# Designing a nanobody against a tapeworm dynein light chain

The surface covered by the binder is mostly one face of a helix on dynein light chain from Eucestoda, the tapeworms. It mixes acidic, polar and hydrophobic side chains, and extends to the chain's N-terminal segment, nearby strands and the end of a second helix. All structures and binding outcomes described here are computed rather than measured.

Target sequence: MPHQKAVVKTTDMPDDMQQFVVEVAFAAIKTGADNQGIASYVRDAVRHEYPGNWHCIVGTNFGSEVIHGKRGLIFFKLDKHGILLFRTV

Starting nanobody (VHH): QLQLVESGGGLVQAGGSLRLSCTASGSAFRMGWFRQGPGKEREFVASISVEIDYTYYADSVKGRFTISRDNAKNTLYLQMNSLKSEDTAVYYCAATQIPLPVGEYEHWGKGTRVTVSS

Folding the sequences together gives this model.
């Protein structure tokens, strides 16, 4: 079976922060949560570790354009899930 | 308690290669390598997210070192090529069983010494 990897599409985060976010998203997906549950899990985990107002969107096919704070944007694919996480102010 | 045992350290000439191993007594979520050179603070070398095979390297080792895992054996590897004297250090295996920021690990090995001679 092919090995699944996270594919980061857009980010201004440092690599260590990217790894944490991707790991949290993977953990959320393993719980069997729906897209809303994944978004909530990821946002909650990130806000506990990094300051700022965080927002998370999860879906299979969507476009996005957001204004975000410094080192506060990532969009990546993990399996079928597209995950957008960004920080304002 | 998750136990981590490193091996493969030794003396090697500059430009040479070594492969370090770390056997874990159980499952880990993320594993990594750190090193501490003489008179220096411990520094990050490389990490791997176990099930998603996501890797991350310190700039000083990119292109020379490769982190990998044998999931069946719960064994982490660090292939070190093109070794330099500044790579001389005690190398530590680290692991966490839960998602934590990359610099945070719950479990640490006792280390294996690598000496790179000129």
């Amino acid at each position: 079976m092919p090995h699944q990897k996270a594919v980061v599409k857009t980010t201004d985060m440092p690599d260590d922060m990217q790894q944490f976010v991707v790991e949290v998203a993977f953990a959320a997906i393993k719980t069997g949560a729906d897209n809303q549950g994944i978004a909530s899990y990821v946002r909650d985990a990130v806000r506990h570790e990094y300051p700022g107002n965080w927002h998370c969107i999860v879906g299979t096919n969507f476009g996005s354009e957001v204004i975000h704070g410094k080192r506060g944007l990532i969009f990546f694919k993990l399996d079928k899930h597209g995950i957008l996480l960004f920080r304002t102010v | 308690q998750l136990q981590l045992v490193e091996s493969g350290g030794g003396l090697v000439q500059a430009g040479g290669s070594l492969r370090l191993s770390c056997t874990a007594s159980g499952s880990a979520f993320r594993m990594g390598w750190f090193r501490q050179g003489p008179g220096k603070e411990r520094e990050f070398v490389a990490s791997i997210s176990v099930e998603i095979d996501y890797t991350y390297y310190a700039d000083s080792v990119k292109g020379r070192f490769t982190i990998s895992r044998d999931n069946a054996k719960n064994t982490l590897y660090l292939q070190m090529n093109s070794l330099k004297s500044e790579d001389t250090a005690v190398y530590y295996c680290a692991a966490t069983q839960i998602p934590l920021p990359v610099g945070e690990y719950e479990h640490w090995g006792k280390g294996t010494r690598v000496t790179v001679s000129s």

Residues are numbered sequentially along each chain, not by an antibody scheme, and the nanobody's variable loops are called CDR1, CDR2 and CDR3. Each mutant is made from and compared with the baseline, the best design so far. The first baseline is the starting nanobody, which has no reliable modelled position on the target.

1. What happens if the binder's CDR2 takes the swap I to N at position 52, trading a hydrocarbon side chain with no established contacts for an amide? Prediction: The mutant ranks lower and is set aside. Neither version docks reliably, so contacts cannot explain the drop.

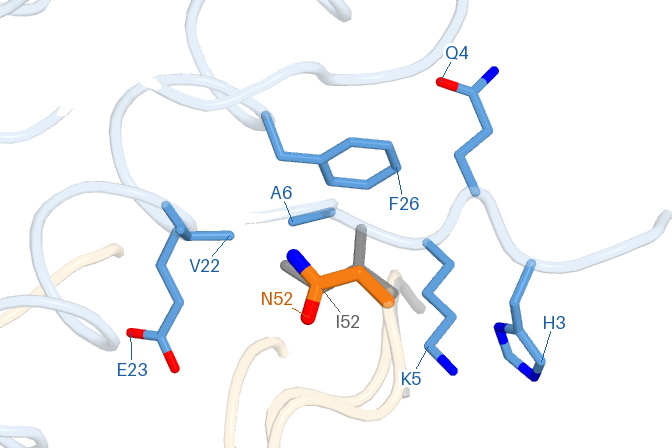
I to N at binder position 52 near target H3, Q4, K5, A6, V22, E23 and F26, with the old side chain gray, the new one orange and target residues blue. Throughout, dashed lines are the polar contacts of just the one model drawn; the text follows the consensus of the predictions, so the two can differ.

2. How does Y to E at position 54 fare, putting a negative charge in the same loop in place of a ring whose partners are unknown? Prediction: Computed binding goes down, and the tyrosine stays. The mutant's placement is also uncertain, leaving it open whether the lost ring or the added charge matters.

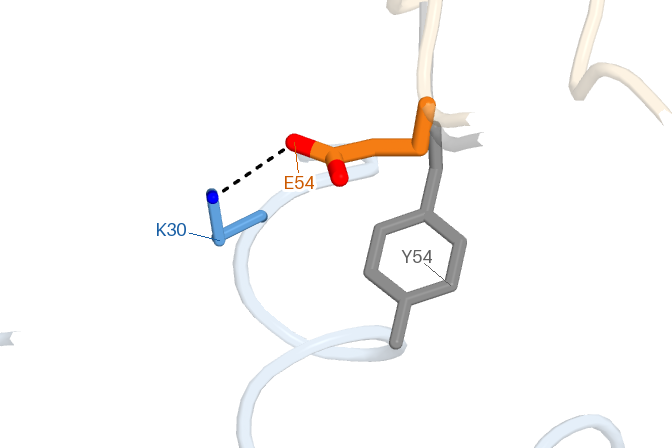
Y to E at binder position 54 near target K30, with the old binder laid onto the new pose.

3. In CDR3, what follows from P to R at position 101, where a rigid proline with no assignable contacts becomes long and positively charged? Prediction: The mutant outperforms the start in silico and becomes the baseline. The nanobody now has a defined pose, yet its R101 holds no consistent contact with the target. Altered loop shape or general attraction to an acidic surface might help, but direct contacts do not explain the gain.

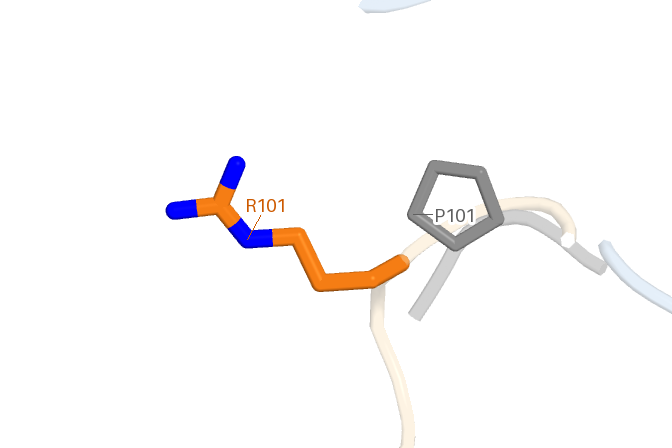
P to R at binder position 101, with the old binder laid onto the new pose and no target residue close enough to draw.

4. Binder S49, at the start of CDR2, hydrogen-bonds to Q19 and E23 on the target helix and rests against E23. What does S to F at position 49 do? Prediction: Computed binding falls sharply, and the serine is kept. No dependable pose remains. Phenylalanine's side chain cannot make those hydrogen bonds and probably crowds a close polar junction.

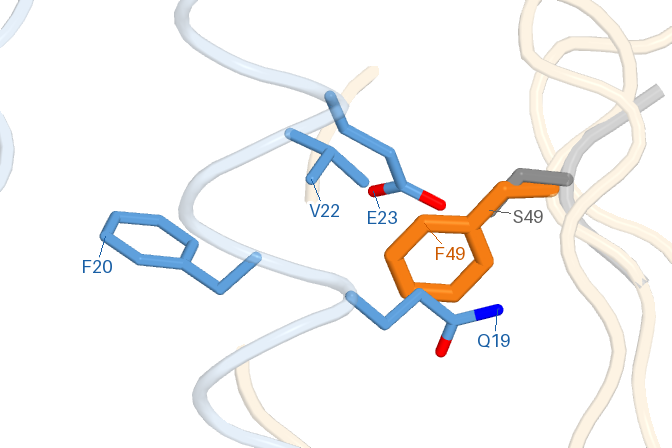
S to F at binder position 49, laid onto the earlier pose beside target Q19, F20, V22 and E23.

5. Just past CDR2, binder Y56 lies against target D15, D16 and Q19. What comes of Y to F at position 56, which removes only the hydroxyl? Prediction: This is a poorer predicted binder, and it is dropped. Its docking becomes uncertain. The hydroxyl may suit these polar neighbours, although no specific hydrogen bond accounts for the loss.

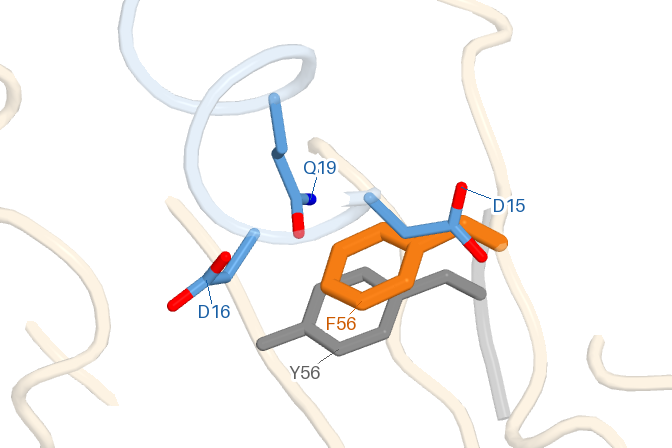
Y to F at binder position 56, with target D15, D16 and Q19.

6. How about S to Y at position 49, which offers a hydroxyl on a ring where the binder's serine bonds to target Q19 and E23? Prediction: The mutant ranks far lower, leaving the baseline unchanged. It has no settled position on the target. Taken with the phenylalanine result, this suggests that size matters, since tyrosine holds its hydroxyl much farther from the backbone.

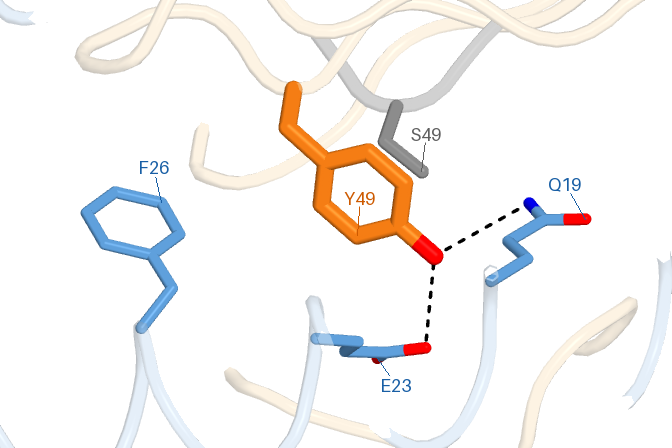
S to Y at binder position 49, with target Q19, E23 and F26.

7. Binder F29, in CDR1, touches target E23 and F26. Binder Y54 lies against target Q18, Q19 and V22 and hydrogen-bonds to Q18 and the backbone of D15. What results from F to L at position 29 together with Y to F at position 54? Prediction: Computed binding is about the same, and neither swap is kept. L29 only grazes target E23, while F54 retains the ring's packing without the hydrogen bonds. The lost contacts seem dispensable here, though the two swaps could offset each other.

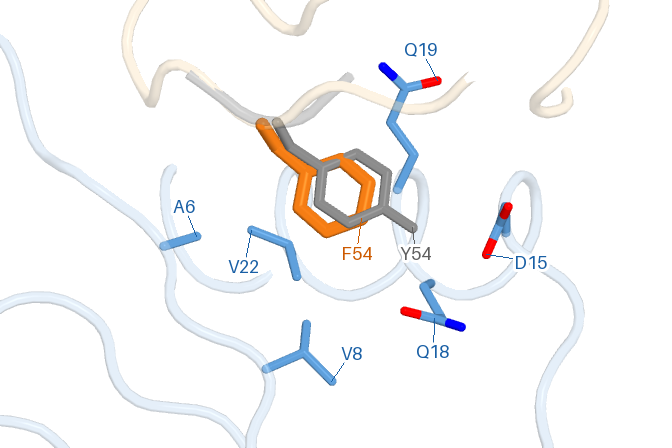
Y to F at binder position 54, with target A6, V8, D15, Q18, Q19 and V22.

8. Binder V50, in CDR2, just brushes target H3. Where does V to R at position 50 leave the design? Prediction: It underperforms badly in silico and is discarded. The complex can no longer be modelled with confidence. So faint a contact does not explain so large a loss; perhaps arginine's bulk or charge disturbs the loop.

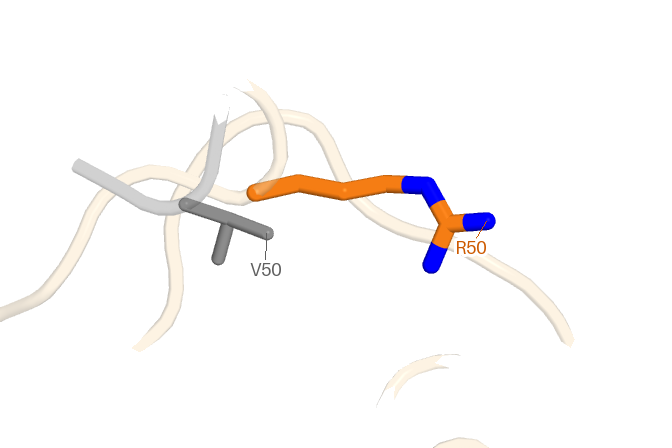
V to R at binder position 50, with no target residue near enough to draw.

9. Binder R30, in CDR1, forms a salt bridge with target E23 and leans on Q19. What is the effect of R to H at position 30? Prediction: Computed binding goes down steeply, so the arginine stays. The mutant lacks a reliable pose. Histidine is shorter and mostly uncharged at neutral pH, making it an unlikely substitute in the salt bridge.

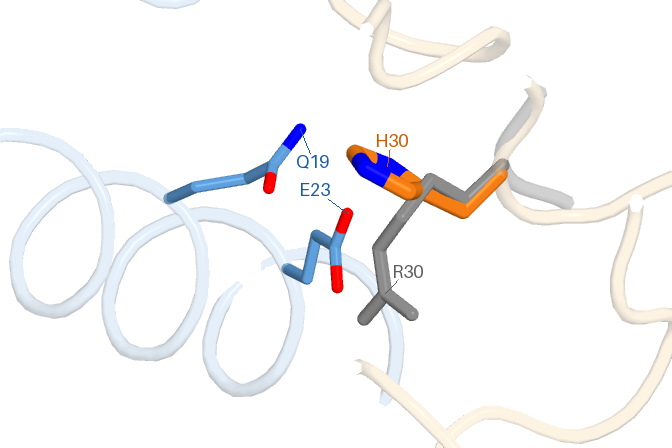
R to H at binder position 30, laid onto the earlier pose beside target Q19 and E23.

10. Binder S49 bonds to target Q19 and E23, while binder Y54 contacts target D15, Q18, Q19 and V22. What if S to R at position 49 accompanies Y to H at position 54? Prediction: The pair makes a much poorer predicted binder and is not carried forward. No clear docking emerges. Crowding at position 49 would fit the earlier results, but the histidine's share cannot be separated.

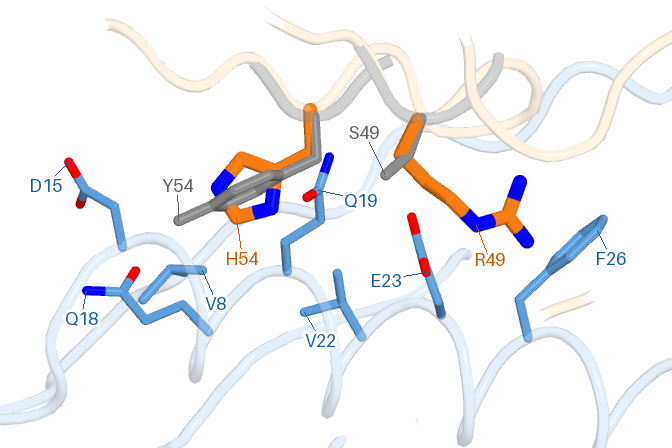
S to R at binder position 49 and Y to H at position 54, laid onto the earlier pose near target D15, Q18, Q19, V22 and E23.

11. What about Y to A at position 54 alone, removing the binder ring that covers target Q18, Q19 and V22 along with its bonds to D15 and Q18? Prediction: The mutant ranks lower, and the baseline stands. Its placement is unresolved. Since phenylalanine is tolerated in mutant 7, the ring's packing probably matters more than the hydroxyl.

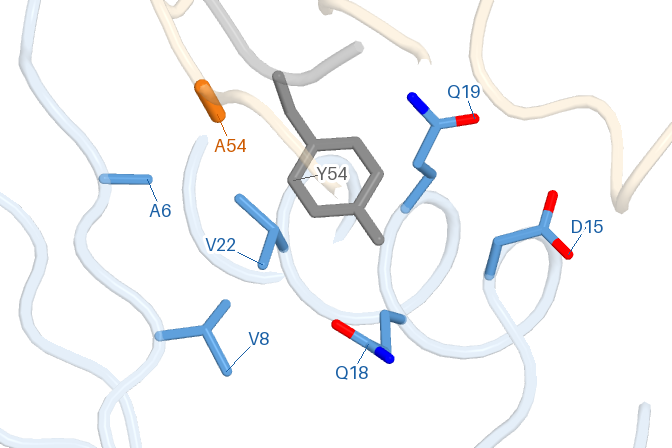
Y to A at binder position 54, with target A6, V8, D15, Q18, Q19 and V22.

12. The binder's arginine pairs with target E23 and touches Q19. How does R to K at position 30 compare, given that both side chains are positive? Prediction: It underperforms by a wide margin in silico and is set aside. Confidence in the pose is lost. Charge alone is apparently insufficient, and arginine's longer reach and flat, hydrogen-bonding guanidinium group may be what fits.

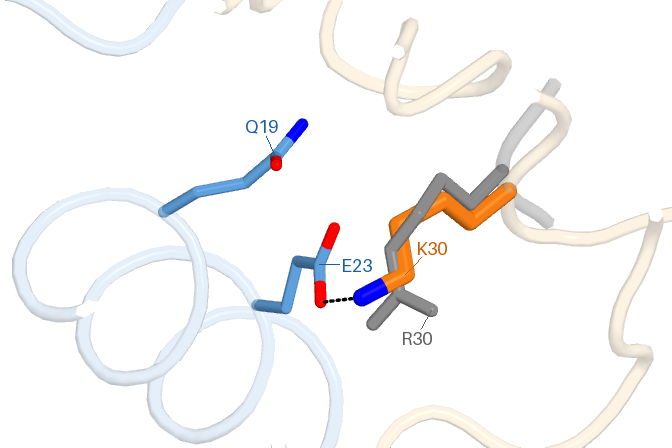
R to K at binder position 30, with target Q19 and E23.

13. Binder V102, in CDR3, sits against target F20. What does V to P at position 102 bring? Prediction: Computed binding goes up greatly, and this mutant becomes the baseline, with R101 retained. P102 still meets target F20 and also reaches target E49 and Y50. Proline packs well against aromatic rings and restricts the backbone, so it may both fill this patch and steady the loop.

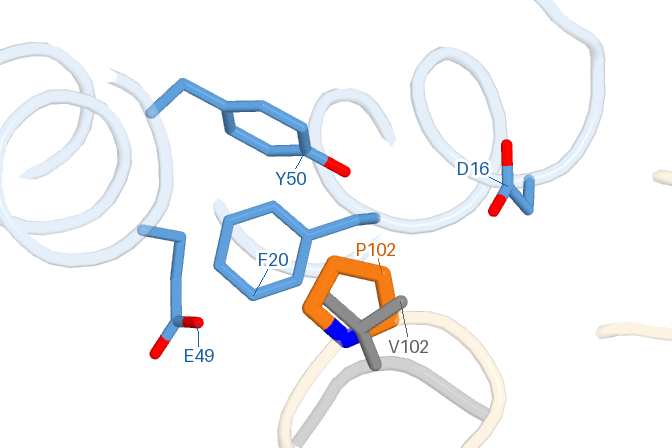
V to P at binder position 102, with target D16, F20, E49 and Y50.

14. In this baseline, binder R101 makes a salt bridge with target E49, and binder P102 touches target F20, E49 and Y50. What follows from R to Y at position 101 plus P to A at position 102? Prediction: The mutant ranks far lower, and both swaps are dropped. It cannot be placed reliably. Losing the charge pair, the proline ring or both could be responsible.

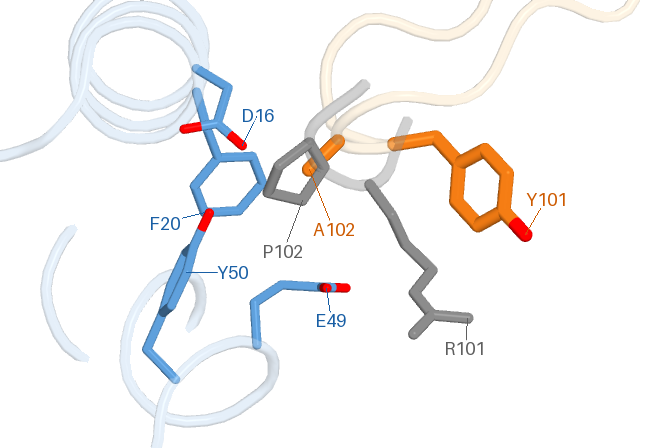
R to Y at binder position 101 and P to A at position 102, with target D16, F20, E49 and Y50.

15. Binder S47, on the strand leading into CDR2, hydrogen-bonds to target Q19. How does S to Y at position 47 fare alongside R to Y at position 101, which replaces the partner of target E49? Prediction: Computed binding drops heavily, and the baseline is unchanged. No convincing pose is found. A ring may crowd target Q19 and the salt bridge cannot form, but neither swap is tested alone.

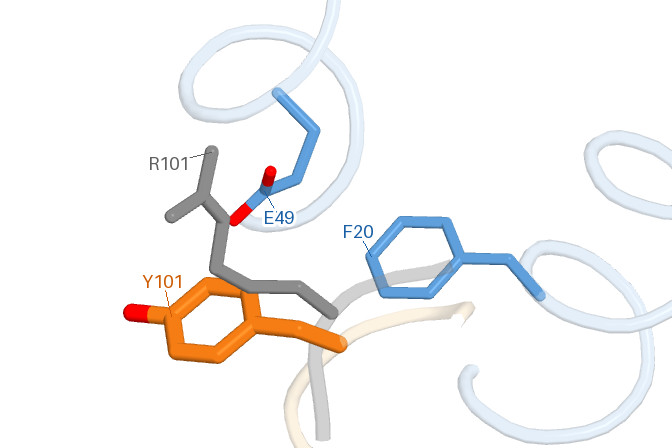
R to Y at binder position 101, laid onto the earlier pose beside target F20 and E49.

16. Binder I52 nestles among target Q4, A6, V22, E23, F26 and L78, its backbone hydrogen-bonded to that of A6. Binder F29 meets target E23 and F26. What happens with F to Y at position 29 and I to V at position 52? Prediction: The mutant ranks about level and is not adopted. Y29 only skims target E23, and V52 keeps just V22, E23 and F26. Elsewhere, binder D53 gains a backbone bond to target Q4 and contact with K5, binder L100 meets target F20, and binder R101 loses its packing against target E49. These gains and losses may cancel.

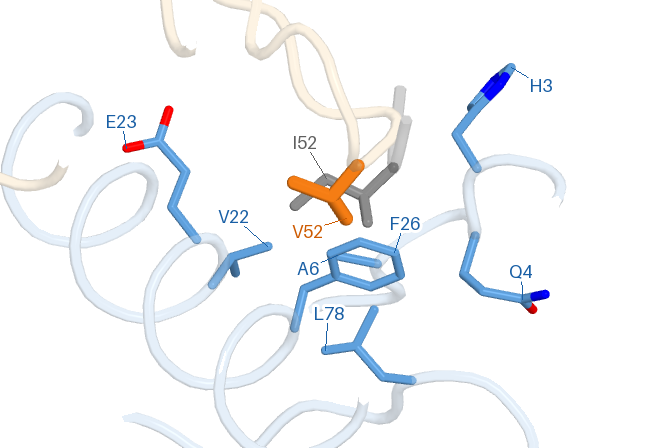
I to V at binder position 52, with target H3, Q4, A6, V22, E23, F26 and L78.

17. Binder R30 engages target Q19 and E23, and binder P102 rests on target F20, E49 and Y50. What is the result of R to E at position 30 with P to Q at position 102? Prediction: This is a far poorer predicted binder, and it is discarded. Its pose is indeterminate. Glutamate could repel target E23 and glutamine could loosen CDR3, though their separate effects are unknown.

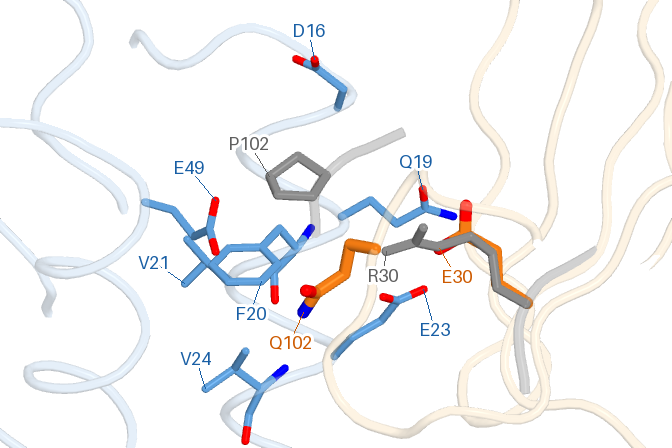
R to E at binder position 30 and P to Q at position 102, laid onto the earlier pose near target D16, Q19, F20, E23 and E49.

18. Binder P99, in CDR3, makes only glancing contact with target A27, while binder I52 touches target Q4, A6, V22, E23, F26 and L78. What comes of I to V at position 52 with P to V at position 99? Prediction: The mutant outperforms the baseline in silico and replaces it. V99 lies against target F20 and E23, and V52 keeps V22, F26, L78 and the backbone bond to A6. Binder Y54 loses contact with target V22, as does binder P102 with target E49. The new packing at position 99 is a plausible cause, but no mutant isolates either swap.

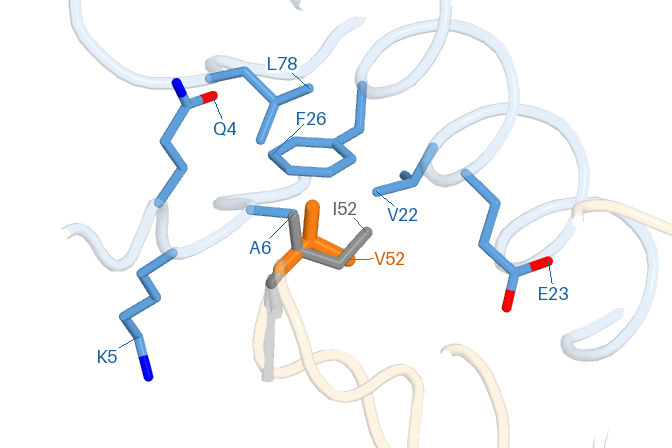
I to V at binder position 52, with target Q4, K5, A6, V22, E23, F26 and L78.

19. Binder R30 now hydrogen-bonds to target Q19, forms its salt bridge with E23 and presses against both. What does R to Q at position 30 do, offering a neutral amide? Prediction: Computed binding goes far down, and the arginine is retained. The mutant has no trustworthy pose. Glutamine can hydrogen-bond but lacks the charge and reach that this site appears to favor.

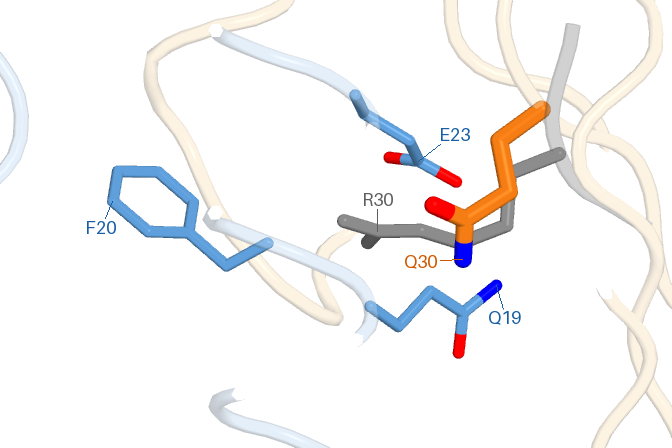
R to Q at binder position 30, with target Q19, F20 and E23.

The best design overall is mutant 18, which carries I to V at position 52, P to V at position 99, P to R at position 101 and V to P at position 102. It ranks far higher than the start, and its interface is predicted with confidence.

Final sequence: QLQLVESGGGLVQAGGSLRLSCTASGSAFRMGWFRQGPGKEREFVASISVEVDYTYYADSVKGRFTISRDNAKNTLYLQMNSLKSEDTAVYYCAATQIVLRPGEYEHWGKGTRVTVSS

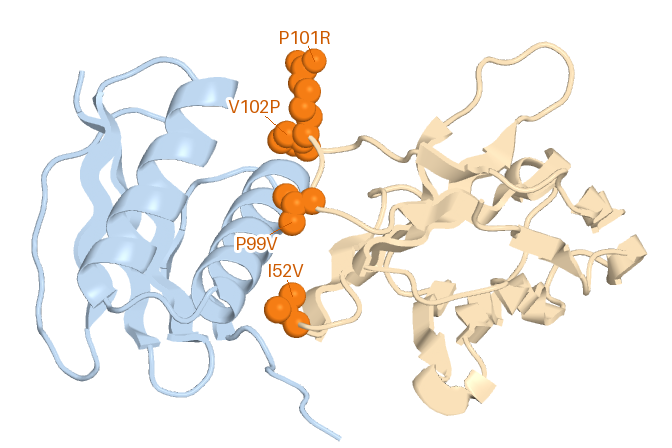
The whole final complex, with the target pale blue, the binder pale orange and side chains that differ from the start as orange spheres.

What, then, does this target want from a binder? At the centre of the site, the predictions favor a close polar match to target Q19 and E23: arginine at binder position 30 and a small hydrogen-bonding serine at 49, with binder S47 also bonding to Q19. Near the start of the target helix, they favor an aromatic ring at binder position 54 and tyrosine over phenylalanine at 56.

On one flank, the favored design sets a branched hydrophobic residue at position 52 against target V22, F26 and L78. Binder E51 and V52 make backbone bonds to target Q4 and A6, and binder D53 pairs with target K5. On the other flank, the predictions strongly favor proline at binder position 102 against target F20 and Y50. They also favor arginine at 101, which comes to pair with target E49. Binder V99 adds packing on the helix, though its own contribution is unproven, and position 29 appears tolerant in the pairs tried.

The predictions argue against bulky residues at binder position 49, arginine at 50, asparagine at 52, and alanine or glutamate at 54. They also disfavor every replacement tried for binder R30, even lysine with its matching charge.